# Side-chain changes in a minibinder against a bacterial Hsp90 activator homologue

Our target was a bacterial Activator of Hsp90 ATPase homologue 1/2-like C-terminal domain-containing protein.

Target sequence: MPRLDRATTDVPATPAEVYAAFVDADALAEWLPPDGMRGELSDARLREGGGFTMTLHYPDGAGGHGKTTDDSDVSRVAIDELVEGERVVWGVEFDSDDPDNAGRMTMTWTFSANDAGGTRVAIDATDVPPGIDADAHQQGLEASLANLAARFPAS

Starting binder sequence: LPEKDIGKSPEQIHIEGQMEEVKKPLAPYHKPQRALRKEIYALIAMDVKALSEEERAARNARYEEVKAEMRPLAVKIRPWRIVLKELKRQLAAL

Folding the sequences together gives this model.
């Protein structure tokens, strides 16, 4: 009965090339936020034992507008493991005083070569706080993976 | 000593007690915030290019309604969250 939120995609790039997008702060800010939300990274140290803060801003209306204050969701990501081209493990804590959002979610990203010269990327989220809506989180993981894949357009 | 306090310093117990008092006014807002956040994420995730003009207008109208409901909750919560964050900082400094 343990909750597992999982998504996968295929990316037309090598595992090392895909991995590089996890250790680049500008790349993370672009691909990780779900569609329709603007992400800002802060306090980023992208190495094992480091981490970053992600601030997700709600859009103002139907899109593309300037920054608005106070409408954001914040999380702190600790980087527990970096294995180049193979695996990235994050410990994620949400900046929330709701006890149903408390705890440390584990996000395990894995990369494996596929049969087409690209990479299968999988994300497994475990220990997900019960206050995080399962359908919304699943949709967010899928959007993040689609954004990641879009950084590497097929020729 | 309550069982939860065994092994804690008097200063730690005091700060944690203050944190519990700050959490009380926050508690009634947790479920409404989760419900509104769930809905706003669902609205944001909609593929607007796949929606009719009528569906897009309804989605945009509902989005603005949800934001309007979220804003006053955030305003009421923010002072308590600032205090709670300071207490957490003090606890960590022990």
């Amino acid at each position: 009965m343990p909750r597992l939120d999982r998504a996968t995609t295929d990316v037309p790039a090598t595992p090392a090339e895909v991995y590089a997008a996890f250790v680049d702060a500008d790349a993370l800010a672009e691909w990780l936020p779900p569609d329709g939300m603007r992400g800002e990274l802060s306090d980023a140290r992208l190495r094992e034992g480091g981490g970053f803060t992600m601030t997700l801003h709600y859009p103002d209306g139907a899109g593309g507008h300037g920054k608005t204050t106070d409408d954001s969701d914040v999380s702190r990501v600790a980087i527990d493991e970096l294995v180049e081209g193979e695996r990235v493990v994050w410990g994620v804590e949400f900046d929330s005083d709701d006890p149903d959002n408390a705890g440390r979610m584990t996000m395990t990203w894995t990369f494996s070569a596929n049969d087409a010269g690209g990479t299968r990327v999988a994300i497994d989220a475990t220990d997900v706080p019960p206050g995080i809506d399962a359908d919304a989180h699943q949709q967010g993981l899928e959007a993040s993976l689609a954004n990641l894949a879009a950084r590497f357009p097929a020729s | 000593l309550p069982e939860k306090d065994i092994g804690k310093s008097p200063e730690q117990i005091h700060i944690e007690g203050q944190m519990e008092e700050v959490k009380k006014p926050l508690a009634p807002y947790h479920k409404p915030q989760r419900a509104l956040r769930k809905e706003i994420y669902a609205l944001i995730a909609m593929d607007v290019k796949a929606l009719s003009e009528e569906e897009r207008a309804a989605r945009n109208a509902r989005y603005e309604e949800v934001k309007a409901e979220m804003r006053p909750l955030a305003v009421k919560i923010r002072p308590w969250r600032i205090v709670l964050k300071e207490l957490k900082r003090q606890l960590a400094a022990l």

Every structure and outcome here was predicted by computer, not measured.

## Trial 1: Arg81Tyr

With Arg81Tyr in the binder, predicted binding worsened sharply. In the starting design, our first parent sequence, Arg81 on helix 2 formed salt bridges with the target's Asp95 and Asp97 and hydrogen-bonded to the Asp95 backbone. The variant could not be placed reliably on the target, plausibly because a neutral ring cannot replace a positive charge beside this acidic loop. The mutation was dropped.

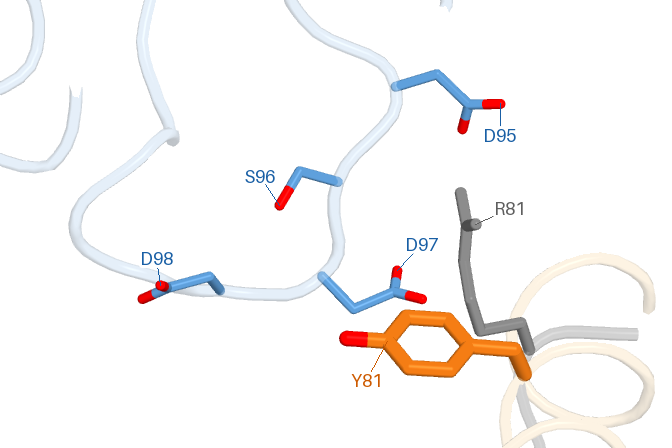
Arg81Tyr, overlaid on the parent's pose near target Asp95 and Asp97, with the old side chain gray, the new one orange and target residues blue. Throughout, dashed lines are the polar contacts of just the one model drawn; the description keeps to bonds found in a majority of the models.

## Trial 2: Arg37Leu and Lys85Arg

This variant, Arg37Leu with Lys85Arg, was predicted to be strongly destabilizing for binding. Arg37, on binder helix 1, had hydrogen-bonded to target Tyr58 and paired with Asp73, while binder Lys85 on helix 2 had paired with target Asp95. No trustworthy complex emerged, and neither mutation was kept. We might suspect the leucine, since it removed a charge, but the effects were not separated.

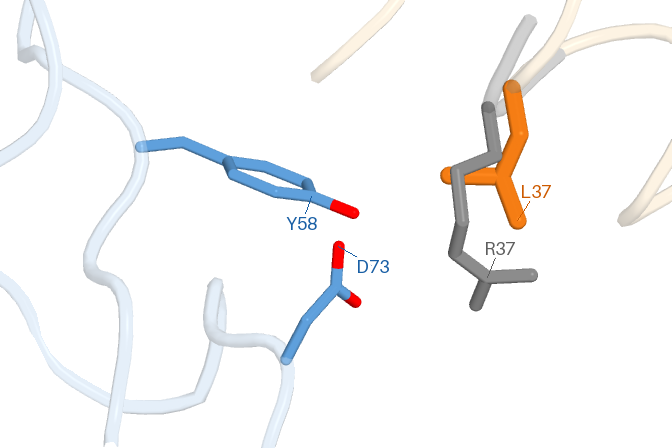
Arg37Leu, overlaid on the parent's pose beside target Tyr58 and Asp73.

## Trial 3: Arg81Met

What happened to computed binding with Arg81Met was that it went down. Methionine lay against target Asp97 and Pro99, but arginine's salt bridges and backbone hydrogen bond were gone. Binder Leu26 and Met70 also lost their packing. A flexible chain apparently fitted here without making up for the charged group, so Arg81 stayed.

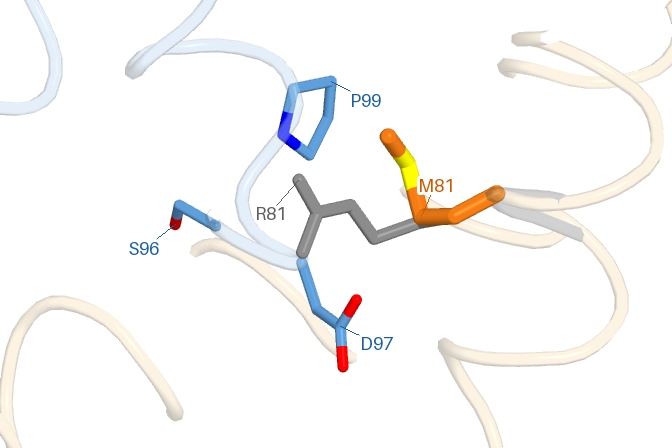
Arg81Met near target Asp97 and Pro99, with the parent overlaid on the variant's pose.

## Trial 4: Arg37Phe

For Arg37Phe, modelled binding to the target was far lower, and the binder's placement became uncertain. Notice that position 37 changed alone this time. Phenylalanine can neither pair with target Asp73 nor offer Tyr58 a conventional hydrogen bond, which suggests that this site needed arginine's polar end. The parent sequence stood.

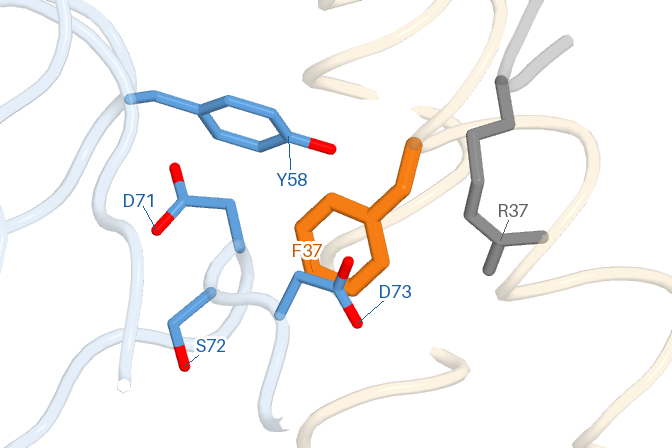
Arg37Phe beside target Tyr58, Asp71 and Asp73.

## Trial 5: Ala50Glu and Glu69Gln

Ala50Glu and Glu69Gln in the binder were expected to leave affinity about where it was. Position 50 sat in a loop and position 69 on helix 2, and neither held a lasting contact with the target before or after. That probably explains the indifference. Neither mutation went forward.

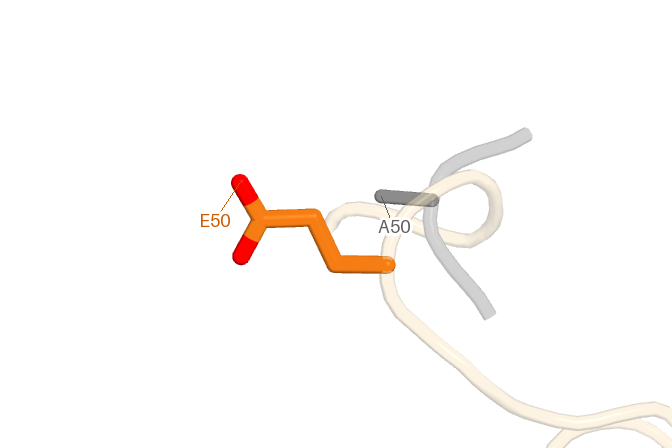
Ala50Glu, with no target residue near enough to draw.

## Trial 6: Glu64Thr and Ile77Arg

Glu64Thr with Ile77Arg, set against the parent sequence, gave the predicted advantage to the variant. Both sat on helix 2. Glu64 had only grazed target Gly61, and threonine made no consistent contact. Ile77 had been idle at the interface, whereas arginine formed a salt bridge with target Asp97. That aspartate also gained a hydrogen bond from binder His30 and lost its bridge to binder Lys88.

The new bridge is a tempting explanation, but removing a negative charge near an acidic surface could also have helped. This variant became the parent sequence.

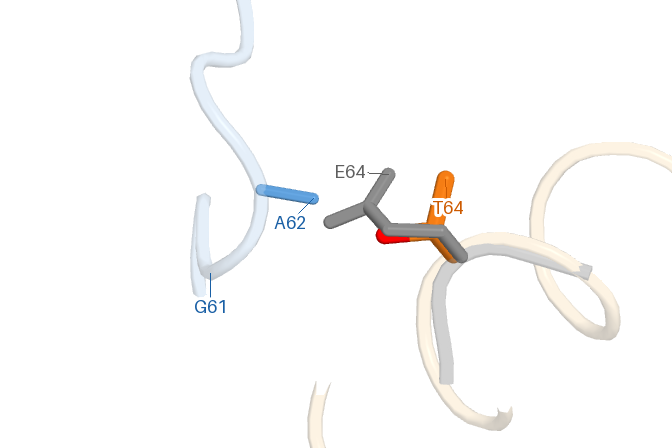
Glu64Thr near target Gly61 and Ala62.

## Trial 7: Ile40Thr and Tyr63Asn

The computed verdict on Ile40Thr with Tyr63Asn was that binding worsened greatly. On helix 1, residue 40 brushed target Tyr58 both before and after. On helix 2, Tyr63 had rested against target Pro59 and hydrogen-bonded to its backbone, and the shorter asparagine did neither. Binder Lys67 picked up contacts with that proline, while Ile44 and Lys85 lost contacts elsewhere. Reduced nonpolar surface at either mutated position may have mattered, and both changes were discarded.

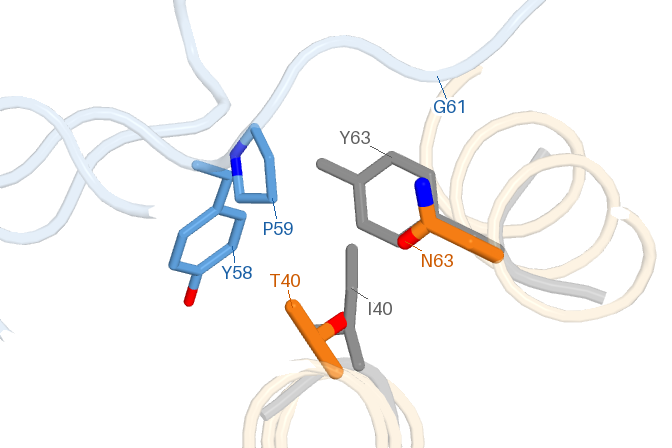
Tyr63Asn and Ile40Thr around target Tyr58, Pro59 and Gly61.

## Trial 8: His30Tyr and Ala45Phe

The next variant, His30Tyr with Ala45Phe on helix 1, was roughly neutral for predicted binding. Tyrosine reproduced histidine's hydrogen bonds to target Asp97 and its packing along Asp97, Asp98 and Pro99. Where Ala45 had scarcely reached target Gln139, phenylalanine covered Pro34, Gln139 and Gly140. The contacts do not explain why this extra packing brought no net gain. The pair was not retained.

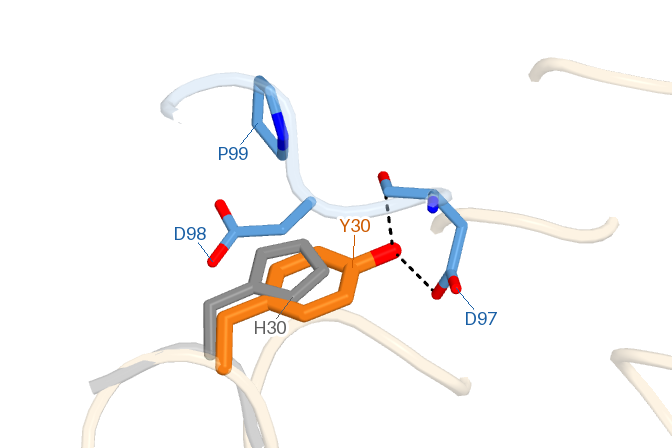
His30Tyr beside target Asp97, Asp98 and Pro99.

## Trial 9: Tyr63Leu

With Tyr63Leu, modelled binding essentially stayed put. Leucine gave up the hydrogen bond to the backbone of target Pro59 but still leaned on that proline. Recall that asparagine had kept neither interaction, so we can infer that packing mattered more here than the hydroxyl. The parent sequence kept Tyr63.

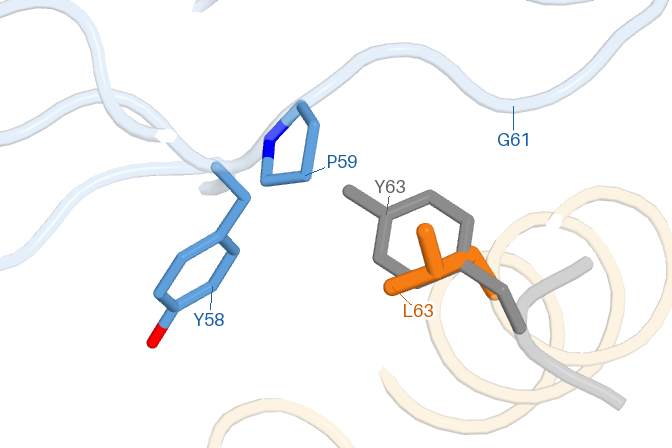
Tyr63Leu near target Tyr58, Pro59 and Gly61.

## Trial 10: Arg34Met and Lys88Leu

For Arg34Met with Lys88Leu, predicted binding was much lower. Arg34 on helix 1 had formed salt bridges with target Asp98 and Asp100 and lain against Gly131. Lys88 on helix 2 had merely skimmed target Ser96. Losing the arginine therefore looks the likelier cause, although both positive charges went together and there was no dependable complex to inspect. Both mutations were dropped.

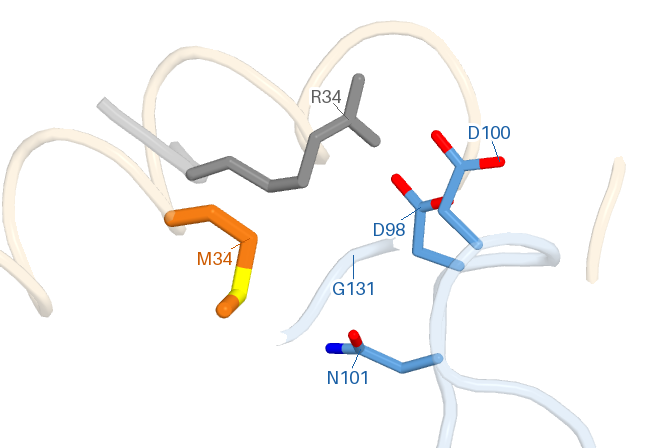
Arg34Met among target Asp98, Asp100 and Gly131.

## Trial 11: Arg37Ile and Thr64Phe

Arg37Ile and Thr64Phe were expected to lower affinity substantially. Binder Arg37 had been paired with target Asp73, while binder Thr64 had no regular partner. The variant found no convincing bound arrangement and was set aside. We cannot clear the phenylalanine, but the result echoed the earlier hydrophobic replacements at position 37.

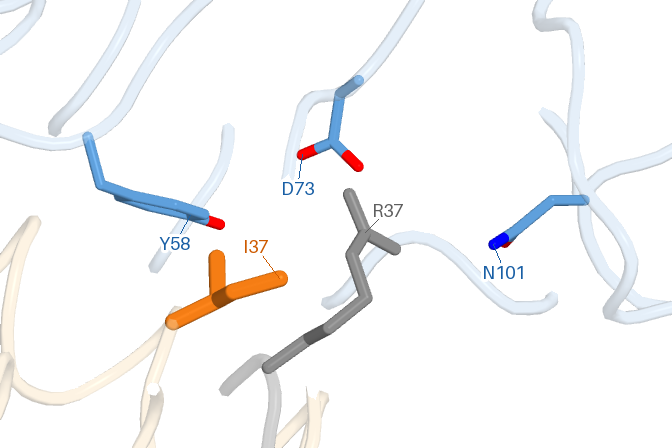
Arg37Ile near target Tyr58, Asp73 and Asn101.

## Trial 12: Arg34Trp and Lys38Asn

Comparing Arg34Trp plus Lys38Asn with the parent sequence, the computed advantage lay with the parent. Tryptophan settled against target Ser96, Asn101 and Ile132 and hydrogen-bonded to the Gly131 backbone, but arginine's bridges to Asp98 and Asp100 disappeared. One helical turn along, Asn38 only grazed target Gly131, where lysine had paired with Asp133. Binder Lys31 took over the bridges to target Asp98 and Asp100, apparently without compensating fully. Neither mutation was kept.

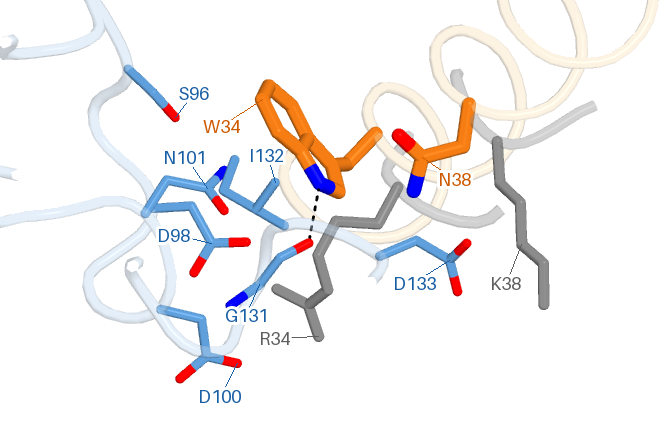
Arg34Trp and Lys38Asn near target Asp98, Asp100, Gly131 and Asp133.

## Trial 13: Arg37Lys and Ala45Phe

With Arg37Lys and Ala45Phe in the binder, predicted binding improved. Lysine preserved the salt bridge to target Asp73, and phenylalanine spread across target Pro34, Ala136, Gln139 and Gly140, a largely uncharged patch suited to a flat ring. Between them, binder Tyr41 gained a hydrogen bond to target Tyr58 and packing against Ala136.

Remember that Ala45Phe had been neutral alongside His30Tyr, so we cannot credit either mutation alone. Both entered the parent sequence.

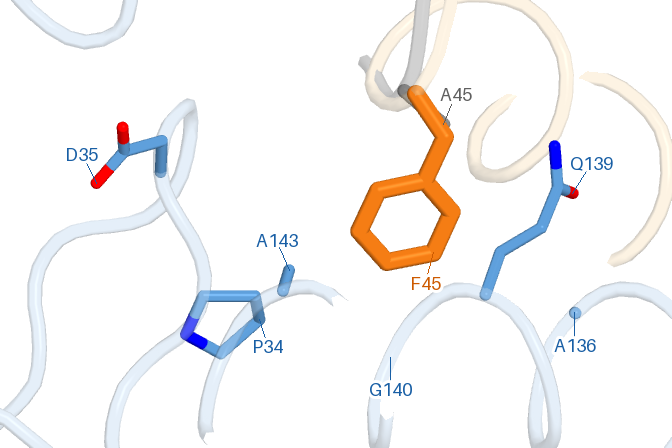
Ala45Phe beside target Pro34, Ala136, Gln139 and Gly140.

## Trial 14: Lys23Gln

The single change Lys23Gln was predicted to be stabilizing for binding. Lys23 on helix 1 had made no persistent contact. Glutamine hydrogen-bonded to the backbone of target Asp97 and rested on Pro99, so a neutral amide seemed to suit this edge of the acidic loop better than another charge. Binder Lys88 also gained a hydrogen bond to the target's Ser96 backbone, while binder Tyr41 and Lys67 lost theirs to target Tyr58 and Thr69. Gln23 was carried forward.

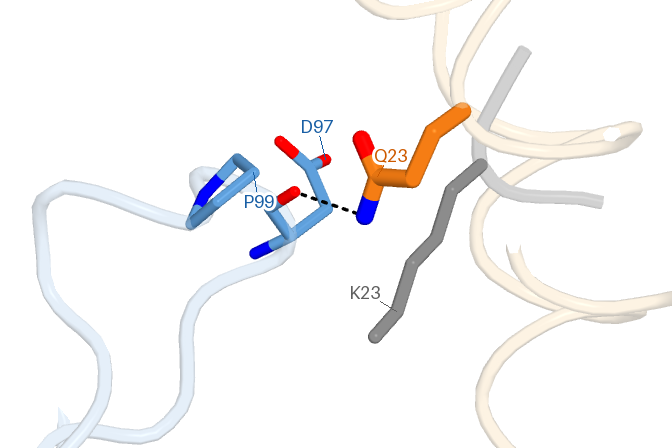
Lys23Gln beside target Asp97 and Pro99.

## Trial 15: Lys67Val and Arg77Tyr

With Lys67Val and Arg77Tyr, both on helix 2, computed binding fell steeply. Valine could not supply lysine's hydrogen bond to the target's Pro59 backbone and made only glancing contacts. Tyrosine lost arginine's bridge to target Asp97, which also lost interactions with binder Leu26 and His30. New contacts from binder Gln33 and Lys37 to target Asp71 seemingly could not offset these losses. The parent sequence was unchanged.

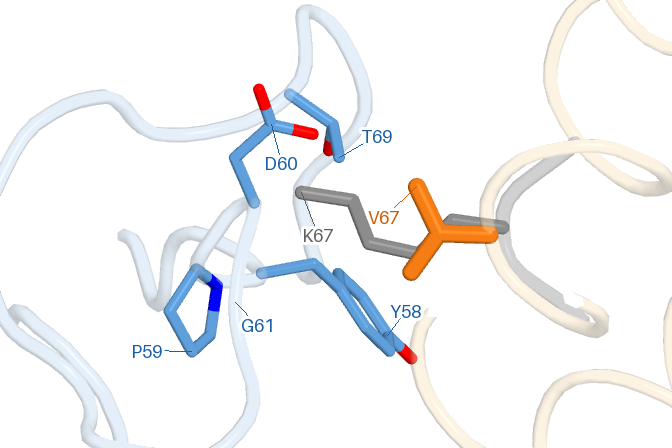
Lys67Val near target Pro59, Asp60 and Thr69.

## Trial 16: Ile44Glu

For Ile44Glu, modelled binding was far lower. Ile44 on helix 1 had nestled against target Gly36, Met37 and Tyr58. Glutamate still reached Gly36 and Met37 but no longer Tyr58, and binder His30 lost a hydrogen bond to target Asp97. The likely cost was partly burying a carboxylate on a nonpolar patch of an already acidic surface. Ile44 stayed.

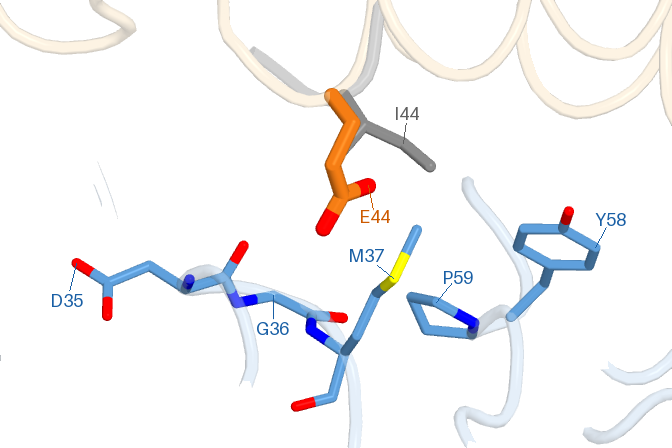
Ile44Glu among target Gly36, Met37 and Tyr58.

## The final design and what the predictions favor

The best design overall came from trial 14. It carried Lys23Gln, Arg37Lys, Ala45Phe, Glu64Thr and Ile77Arg, had a confidently modelled interface, and was predicted to bind far better than the start.

Final binder sequence: LPEKDIGKSPEQIHIEGQMEEVQKPLAPYHKPQRALKKEIYALIFMDVKALSEEERAARNARYTEVKAEMRPLAVKRRPWRIVLKELKRQLAAL

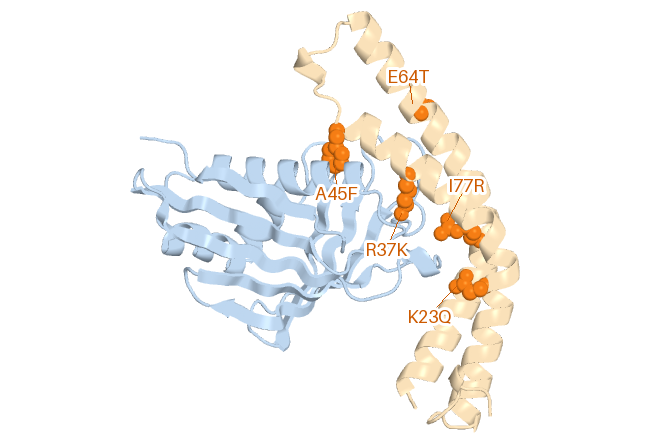
The whole final complex, with the target pale blue, the binder pale orange and side chains that differ from the start as orange spheres.

So what does this target want? The predictions favor, first, positive charges placed against its aspartates. Binder Arg77, Arg81 and Lys85 served the target's Asp95 and Asp97 from helix 2. From helix 1, Arg34 met target Asp98 and Asp100, Lys38 met target Asp133, and either lysine or arginine at position 37 met target Asp73.

Second, they favor hydrogen-bond donors that reach the target's loop backbones: binder Gln23 and His30 at Asp97, and binder Lys67 at Pro59.

Third, they favor nonpolar or aromatic side chains over the uncharged patches. Binder Ile40, Tyr41, Ile44 and Met70 gathered around target Met37 and Tyr58, binder Phe45 covered target Pro34 and Gly140, and either tyrosine or leucine at position 63 served target Pro59.

They argue against hydrophobic replacements at binder positions 37 and 81, and against an acidic residue at 44. Less certainly, because those mutations came in pairs, they also disfavor removing the positive charges at 34, 38, 67 and 77, or putting small polar residues at 40 and 63.